# Substitutions in an antibody Fv modelled against S23 ribosomal protein

The starting design was an antibody Fv whose heavy and light variable domains were both modelled in contact with S23 ribosomal protein from Bacillota, or possibly one domain of it. All structures and binding effects described here were computed rather than measured.

Target sequence: MFFQKMIVWDKAKKLTIDTYRLVKFLPKEELYSLSDQMRRAAISIISNIAEGSGRVTARETRYFLGIARGSVNELHAQLIVCQELEYLTQAQVKPLMALSDEVRRMLTSLIAKESYD

Starting design: VH: DVQLQESGPSLVKPSQTLSLTCSVTGDSNRLAPRSWIRKFPGNRLEYMGFVSPNNEAIYNPSLKSRISITRDTSKNQYYLDLNSVTTEDTATYYCANLNGKYWGQGTLVTVSA VL: DIVLTQSPATLSVTPGNSVSLSCRASQSIDKDLHWYQQKSHESPRLLIKYASQSLSGIPSRFSGSGSGTDFTLSINSVETEDFGMYFCQQTHTIPQTFGGGTKLEIK

Here is the predicted structure of the unmutated complex.
């Protein structure tokens, strides 16, 4: 698929896979709360990038890329909470926070490009 | 009022497995990861690894093939197993919470024939 | 692994004077550096977290500064109970690592 050739999609996929691996360290008490929400936020990123790449108009593309960026921010906040609750170390969290920042910056750039259509 | 205490043998023979228990009492965060750290003669500290409440562990790569850290949340205990020890494993072993605020008193383990 | 180099190895000081202990990282660790004190026959005691954040129960004469690769622990007006070993620890990258320590001793 065309979206599979996008660098932002590759980075978002890695972020999703790494999030799934990381939530295994969260306690069972979070299975249906923080763990579930983090998995959902990660999936929303890749799903909305793929959806936006298949749209015809710039407005539709920006809409889905905007949702994806919002989901990146949600996941970033959830990573901060994991660290503050002492569920995860900084060494576990910081690589994902850095990757999320990278994806957010790429989405911001792509959204800006769509504004000139 | 959080207390950690290491227990186990003080002498282990080379090639054997070093096994230690950390018992946790007081109002500790049972959901937080638990750590093992050792201090060699000469004051060098080495972080050995930590374990989550779900028995997911991360180890220092230098120990990867020899180390196991596990926990029994129902007993509020966690364990260190270090296989195939040598005299270079002689150290004081500490259990500690993840954020480094609470440490056990430490237990000296000597590896000698 | 990230190497933390502490200097000096030994620091002799007269009580009442102020001192600074150095920790240098082999690569940037942002502010993910922590300082510990360990006196003879005691467990390590956390003094400063995240380079500069104070902790409850730690005397205010202890302070930390730095980011990236260069970090400093400062002790204003050293007291006799402050003598012992001081270690820095990074938690930026697994494996977490410690510095080799600085011994603070009476002059």
């Amino acid at each position: 698929m065309f979206f599979q050739k996008m660098i932002v999609w590759d980075k978002a996929k890695k972020l999703t896979i790494d999030t799934y691996r990381l939530v295994k360290f969260l306690p069972k008490e979070e299975l249906y709360s923080l763990s579930d929400q983090m998995r959902r936020a990660a999936i929303s990123i890749i799903s909305n990038i793929a959806e936006g790449s298949g749209r015809v108009t710039a407005r539709e593309t920006r809409y889905f890329l905007g949702i994806a960026r919002g989901s990146v921010n949600e996941l970033h906040a959830q990573l901060i909470v994991c660290q503050e609750l002492e569920y995860l170390t900084q060494a576990q969290v910081k690589p994902l926070m850095a990757l999320s920042d990278e994806v957010r910056r790429m989405l911001t750039s792509l959204i800006a490009k769509e504004s000139y259509d | 009022d959080v207390q950690l205490q290491e227990s186990g043998p003080s002498l282990v023979k080379p090639s054997q497995t070093l096994s230690l228990t950390c018992s946790v009492t007081g109002d500790s965060n049972r959901l937080a990861p638990r750590s093992w750290i050792r201090k060699f003669p000469g004051n060098r500290l080495e972080y050995m690894g930590f374990v989550s409440p779900n028995n997911e562990a991360i180890y220092n790569p230098s120990l990867k093939s020899r180390i196991s850290i596990t926990r029994d949340t129902s007993k509020n205990q966690y364990y260190l197993d270090l296989n195939s020890v040598t005299t270079e494993d002689t150290a004081t072993y500490y259990c500690a919470n993840l954020n480094g605020k609470y440490w056990g008193q430490g237990t000296l383990v000597t590896v000698s024939a | 692994d990230i190497v933390l180099t502490q200097s000096p190895a030994t620091l002799s000081v007269t009580p009442g004077n102020s001192v600074s202990l150095s920790c240098r990282a082999s690569q940037s660790i942002d502010k993910d550096l922590h300082w510990y004190q360990q006196k003879s026959h005691e467990s390590p005691r956390l003094l400063i977290k995240y380079a500069s954040q104070s902790l409850s129960g730690i005397p205010s004469r202890f302070s930390g500064s730095g980011s990236g690769t260069d970090f400093t622990l400062s002790i204003n007006s050293v007291e006799t109970e402050d003598f012992g070993m001081y270690f820095c620890q990074q938690t930026h990258t697994i494996p977490q690592t410690f510095g080799g320590g600085t011994k603070l001793e009476i002059k």

Binder residues carry the prefix H: or L: for the heavy or light chain, and target residues carry none. Numbering is sequential along each chain and follows no antibody scheme.

The heavy chain covered two target loops and their flanking helices. In CDR-H1, H:L31 lay against P27, E29 and Y87, and H:P33 against Y87. In CDR-H2, H:S52, H:E56 and H:I58 gathered around F25, H:P53 met P27, H:F50 rested on T89 and Q92, and H:N54 hydrogen-bonded to the backbone of K24 and L26. CDR-H3 reached T89 through H:L98 and E86 through H:N99. The light chain faced the helix bearing Q90, A91 and K94, with L:D30 and L:D32 forming salt bridges to K94.

Each mutant was made from the best design so far and compared with it.

## H:F50W/H:N99F

In the H:F50W/H:N99F mutant, the predicted hold on the target was weaker, and the substitutions were dropped. No reliable pose emerged. Tryptophan needs more room than H:F50 occupied against T89 and Q92, and phenylalanine cannot reproduce the side-chain hydrogen bonding of H:N99 to E86. Either could have been responsible.

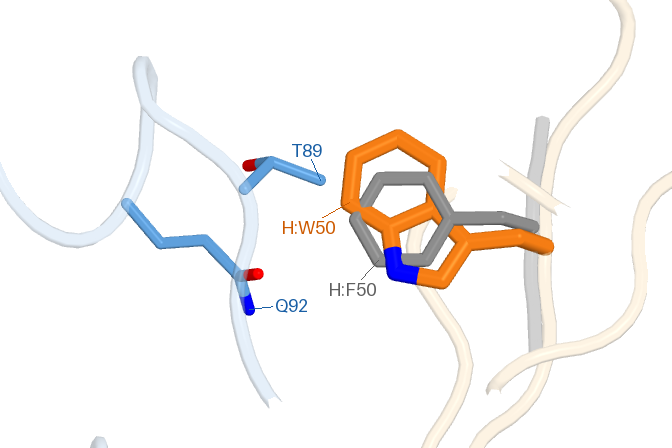
The site of H:F50W near T89 and Q92, with the old side chain gray, the new one orange and target residues blue. Each close-up shows one of several predicted models, with close polar atoms joined by dashes; the description keeps to bonds found in a majority of the models.

## H:P33A

H:P33A was predicted to be a neutral change and was not kept. Proline had rested on Y87, whereas alanine, which has the amide hydrogen that proline lacks, formed a backbone-to-backbone hydrogen bond with E86. H:N29 and H:L98 gained hydrogen bonds to L85 and E86, respectively, while H:E56 left K24. The gains and losses apparently balanced.

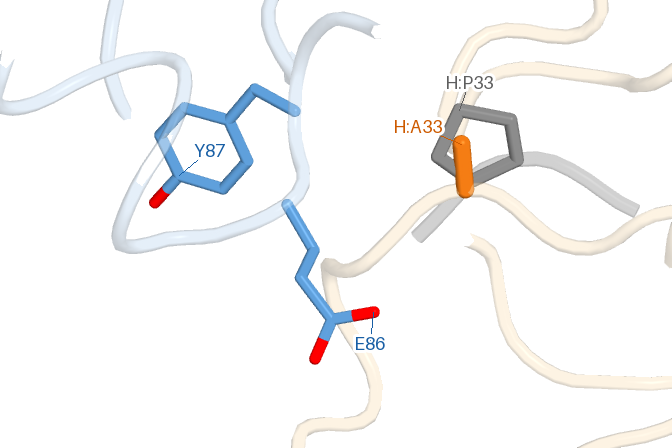
H:P33A beside E86 and Y87.

## H:N29Y/H:R30K/H:P53Y

With H:N29Y/H:R30K/H:P53Y, the binder was expected to bind far less readily and was discarded. It could not be placed with confidence. Neither H:N29 nor H:R30 had held a steady contact, but H:P53 had lain against P27, where tyrosine may have been too bulky. Effects on the shape of CDR-H1 could not be excluded.

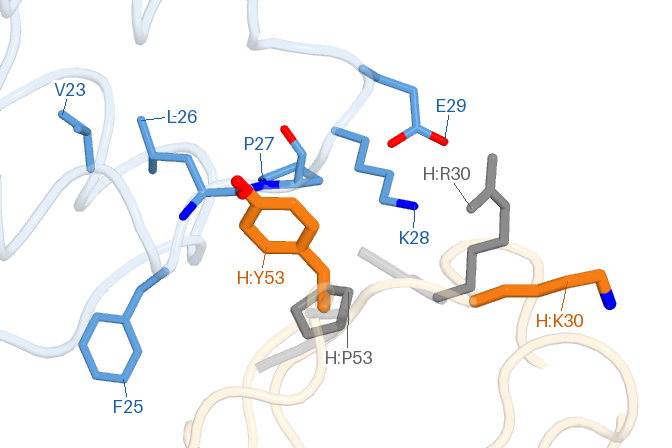
H:P53Y and H:R30K laid onto the earlier design's pose, near the target stretch from F25 to E29.

## L:H92S

L:H92S left the modelled hold tighter, and the mutant became the best design so far. The histidine in CDR-L3 had only grazed A91 and K94, but serine hydrogen-bonded to K94. Its short hydroxyl side chain probably suited a lysine already held by neighbouring aspartates, adding a polar partner with little bulk.

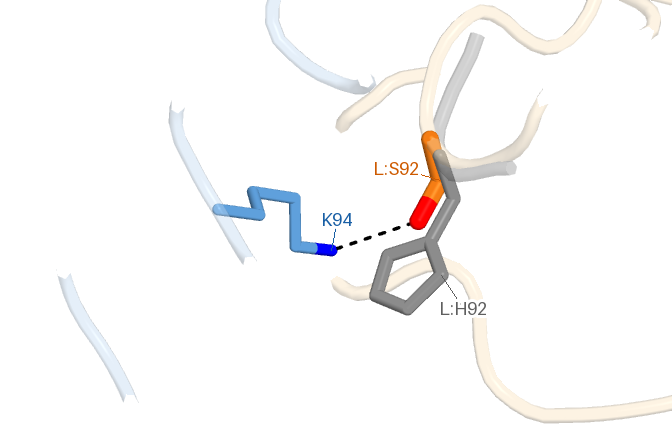
L:H92S beside K94.

## H:A32G/L:I94L

The H:A32G/L:I94L mutant had a stronger predicted hold, and both substitutions were carried forward. H:A32 had made no lasting contact, and glycine merely brushed E86. Leucine sat against A91 as isoleucine had. Greater loop freedom or a better nonpolar fit might have helped, but the contacts offered no clear explanation and neither substitution was tested alone.

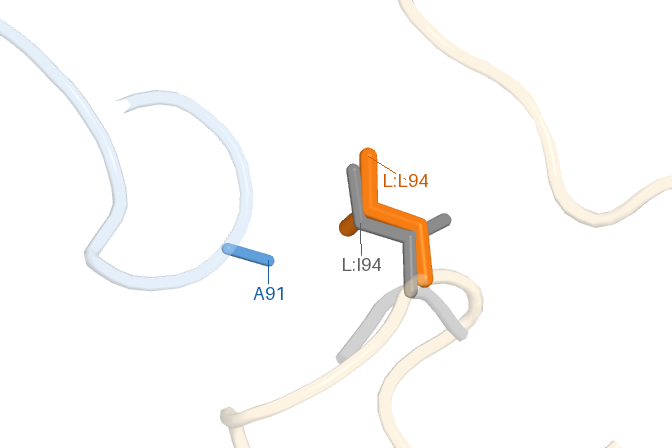
L:I94L beside A91.

## H:S52N

H:S52N was computed to give a much worse binder and was rejected. Serine had fitted against F25, and with asparagine there was no dependable pose. Since this was the only substitution, the position was evidently sensitive. A larger amide may have disturbed the fit of CDR-H2 around the target's aromatic ring.

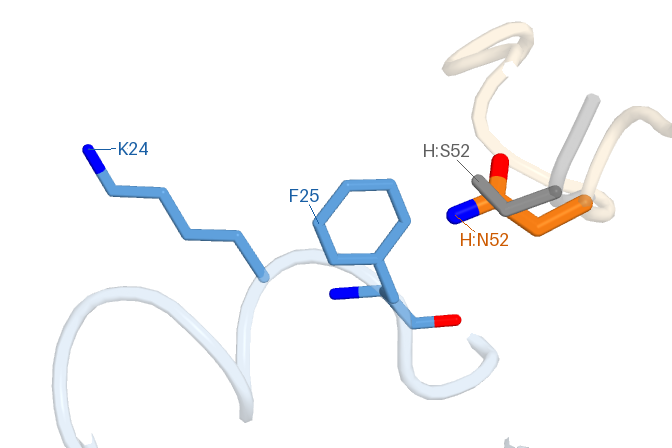
H:S52N near K24 and F25.

## H:L31R

Carrying H:L31R, the binder was expected to bind about as before, so leucine stayed. Arginine preserved the contacts with P27 and Y87, plausibly through the hydrocarbon portion of its side chain, but lost the one with E29. Despite the nearby glutamates, it formed no salt bridge in this mutant.

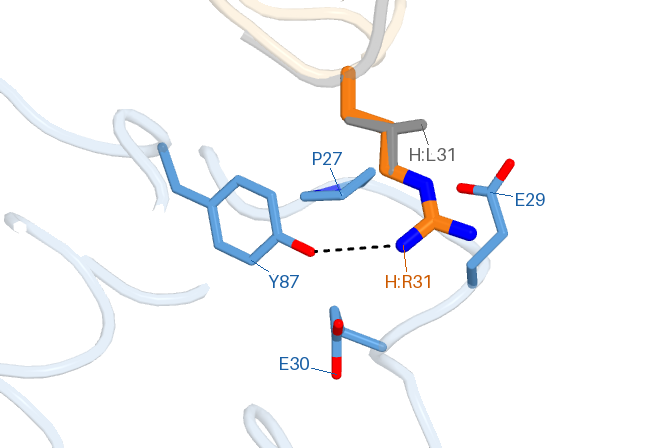
H:L31R among P27, E29, E30 and Y87.

## H:P53M/L:T91R

H:P53M/L:T91R loosened the predicted hold considerably and was not retained. Methionine failed to keep proline's contact with P27, and H:L31 also lost that residue, although H:F50 gained F25. L:R91 kept the backbone hydrogen bond to A91 and added a hydrogen bond to Q90. Uncovering P27 was a plausible cost, but an arginine near the positive K94 may also have been unfavorable.

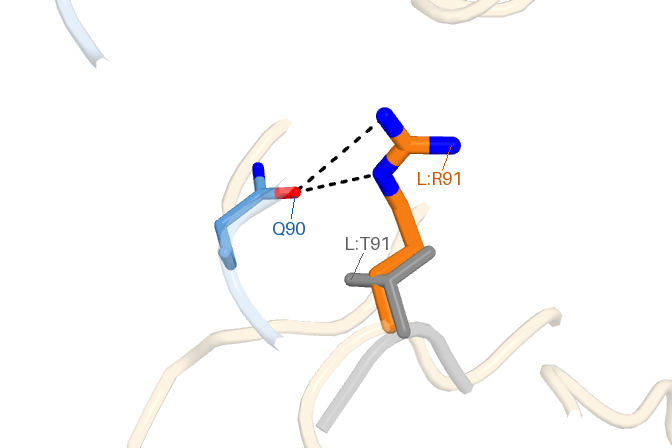
L:T91R beside Q90.

## H:S52Y

In the H:S52Y mutant, the modelled hold was weaker, and serine was kept. Tyrosine still met F25 and reached Q92 with a hydrogen bond, while H:R30 gained a salt bridge to E30. However, H:L31 lost P27, H:F50 lost Q92, and H:N54 lost its bond to the L26 backbone. The ring seemed to gain contacts by displacing established ones. Size alone was not the explanation, since the smaller asparagine had fared worse.

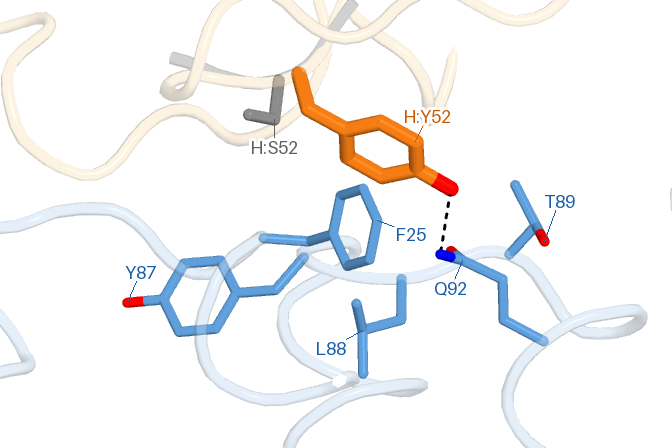
H:S52Y near F25, T89 and Q92.

## H:L98M

H:L98M was probably neutral, according to the prediction, and was not adopted. Methionine lay against T89 just as leucine had. Both are nonpolar and of similar volume, which suggested that this CDR-H3 position could cover the threonine with either a branched or an unbranched side chain.

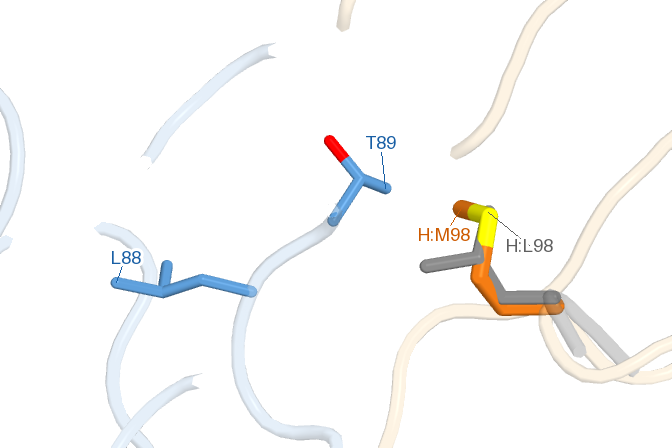
H:L98M beside L88 and T89.

## H:N54Q/L:L94R

With H:N54Q/L:L94R, binding was predicted to be much poorer, and the pair was discarded. No trustworthy pose was obtained. H:N54 had bonded to the backbone of K24 and L26, a geometry that glutamine's extra methylene could spoil. Arginine meanwhile put a charge where leucine had covered the methyl group of A91. This mutant could not separate the two effects.

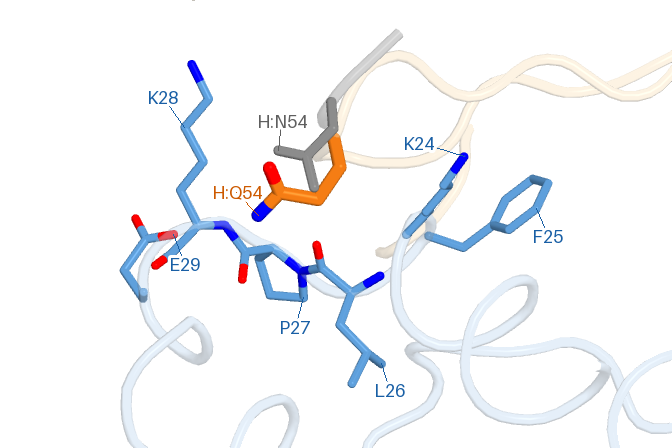
H:N54Q laid onto the earlier design's pose, near the target stretch from K24 to E29.

## H:S52R/L:D32W

H:S52R/L:D32W left the computed hold far looser and was rejected. The pose became uncertain. Arginine replaced the small serine beside F25, at a position already shown to be sensitive. Tryptophan removed the carboxylate through which L:D32 had paired with K94 and introduced bulk beside Q90. Both were plausible liabilities.

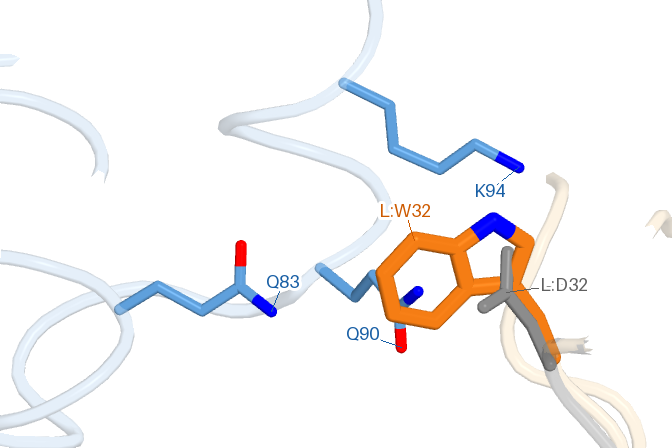
L:D32W laid onto the earlier design's pose, near Q83, Q90 and K94.

## L:T91I

The L:T91I mutant held the target more strongly in the prediction and became the best design so far. Isoleucine preserved the backbone hydrogen bond to A91 and added packing against Q90. Elsewhere, H:N54 gained contact with P27 and L:Y50 lost a hydrogen bond to Q90. Isoleucine shares threonine's β-branching, so it probably maintained the local backbone while offering more nonpolar surface to the glutamine.

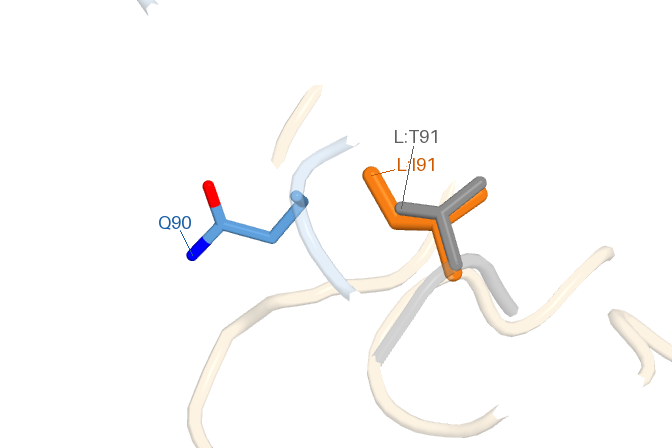
L:T91I beside Q90.

## H:S52I/H:N54E

H:S52I/H:N54E was predicted to be a far worse binder and was set aside. It yielded no convincing pose. Isoleucine added branched bulk beside F25, while glutamate replaced the amide that had bonded to the K24 and L26 backbone. A carboxylate cannot donate hydrogen bonds to backbone carbonyls, so either substitution might have unseated CDR-H2.

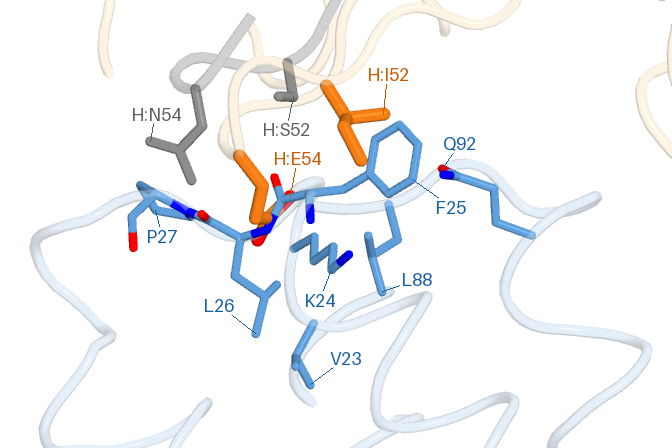
H:N54E and H:S52I laid onto the earlier design's pose, near K24, F25, L26 and P27.

## L:D30S

Carrying L:D30S, the binder was expected to bind less readily, and aspartate was retained. Serine still reached K94, but through a hydrogen bond in place of a salt bridge. With no other contact changing, the negative charge appeared to matter. A hydroxyl had been useful at L:92, yet here it did not make up for a carboxylate.

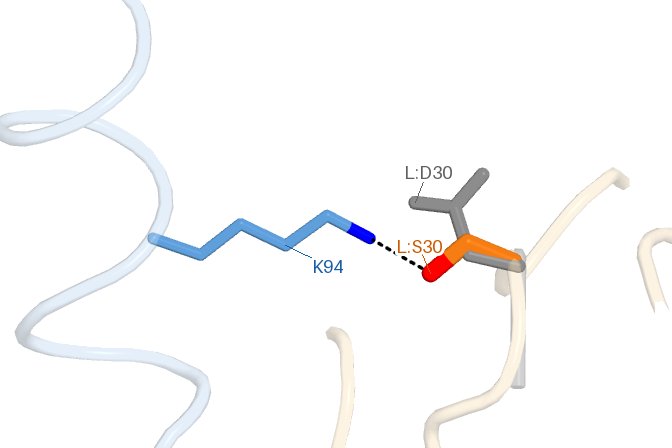
L:D30S beside K94.

## H:L31R/H:P33A/H:P53A

H:L31R/H:P33A/H:P53A tightened the predicted hold, and all three substitutions entered the best design so far. Arginine kept P27 and Y87, reached E29 and formed a salt bridge with E30. H:A33 exchanged proline's contact with Y87 for a backbone hydrogen bond to E86, and H:A53 remained against P27, although H:N54 lost it. H:N97 and H:L98 gained hydrogen bonds to E86, as did H:N29 to the L85 backbone.

H:L31R and H:P33A had each been neutral alone in earlier backgrounds. Removing the prolines may have let the loops settle so that arginine could reach E30, but the gain could not be assigned to any one substitution.

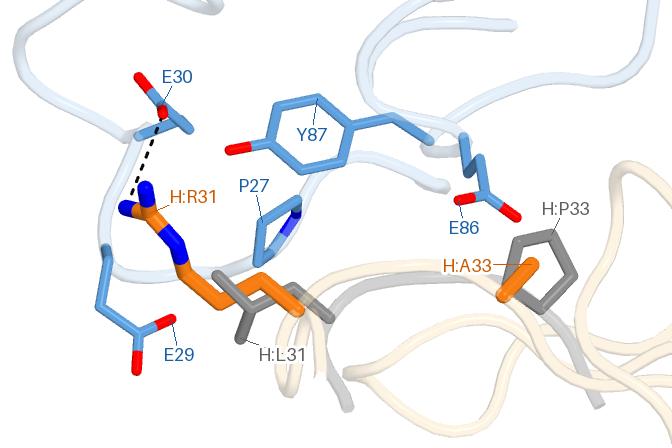
H:L31R and H:P33A near P27, E29, E30, E86 and Y87.

## L:Q96T

In the L:Q96T mutant, the modelled hold was essentially unchanged, and glutamine stayed. It had only skimmed T89, and the shorter threonine made no consistent contact, while H:F50 picked up F25. This side chain probably contributed little to the interface.

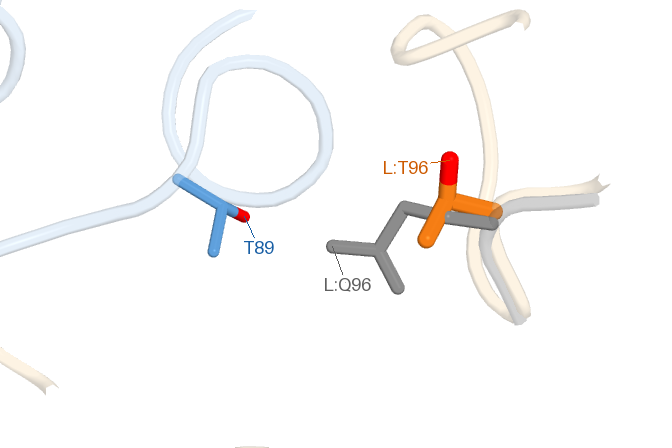
L:Q96T near T89.

## L:L94R

L:L94R was computed to be a worse binder and was not kept. Arginine scarcely touched A91, where leucine had packed, and new contacts from H:F50 to F25 and H:I58 to Q92 did not compensate. A nonpolar partner seemed to suit the alanine better. The pose survived, suggesting that H:N54Q had contributed to the larger loss in the earlier pair, although the backgrounds differed.

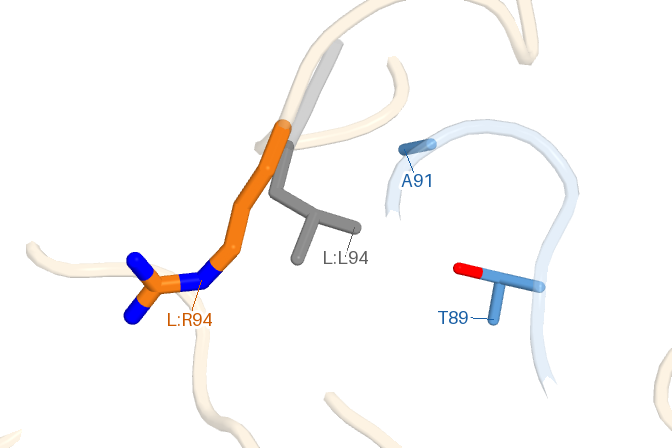
L:L94R near T89 and A91.

## The final design

The best design overall carried H:L31R/H:A32G/H:P33A/H:P53A and L:T91I/L:H92S/L:I94L. It was predicted to bind far better than the starting design, with a confidently modelled interface.

Final design: VH: DVQLQESGPSLVKPSQTLSLTCSVTGDSNRRGARSWIRKFPGNRLEYMGFVSANNEAIYNPSLKSRISITRDTSKNQYYLDLNSVTTEDTATYYCANLNGKYWGQGTLVTVSA VL: DIVLTQSPATLSVTPGNSVSLSCRASQSIDKDLHWYQQKSHESPRLLIKYASQSLSGIPSRFSGSGSGTDFTLSINSVETEDFGMYFCQQISTLPQTFGGGTKLEIK

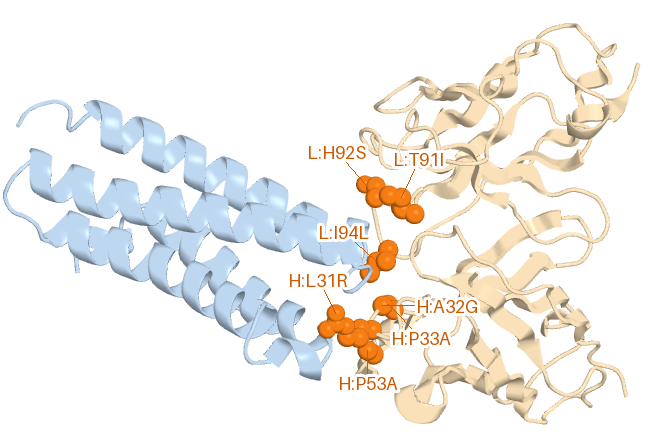
The whole final complex, with the target pale blue, the binder pale orange and the side chains that differ from the start as orange spheres.

## What the target wants from a binder

On the light-chain side, the predictions favored surrounding K94 with aspartates at L:30 and L:32 and a small hydroxyl at L:92. They also favored aliphatic side chains against the same helix, with isoleucine at L:91 on Q90 and leucine at L:94 on A91.

On the heavy-chain side, they favored compact residues facing K24 to P27: serine at H:52, asparagine at H:54 for backbone hydrogen bonding, and alanine or proline at H:53. Arginine at H:31, spanning P27, Y87 and E30, was favored only in combination with the alanines at H:33 and H:53. E86 drew hydrogen bonds from H:A33 and from H:N97, H:L98 and H:N99, while T89 was covered by H:F50 and accepted leucine or methionine at H:98.

The predictions argued most clearly against replacing H:S52 with a larger residue, removing the charge at L:30 and placing arginine at L:94. Larger side chains at H:50, H:53, H:54, H:99 and L:32, and arginine at L:91, also accompanied predicted losses, but only in combined mutants, so those cautions remained less certain.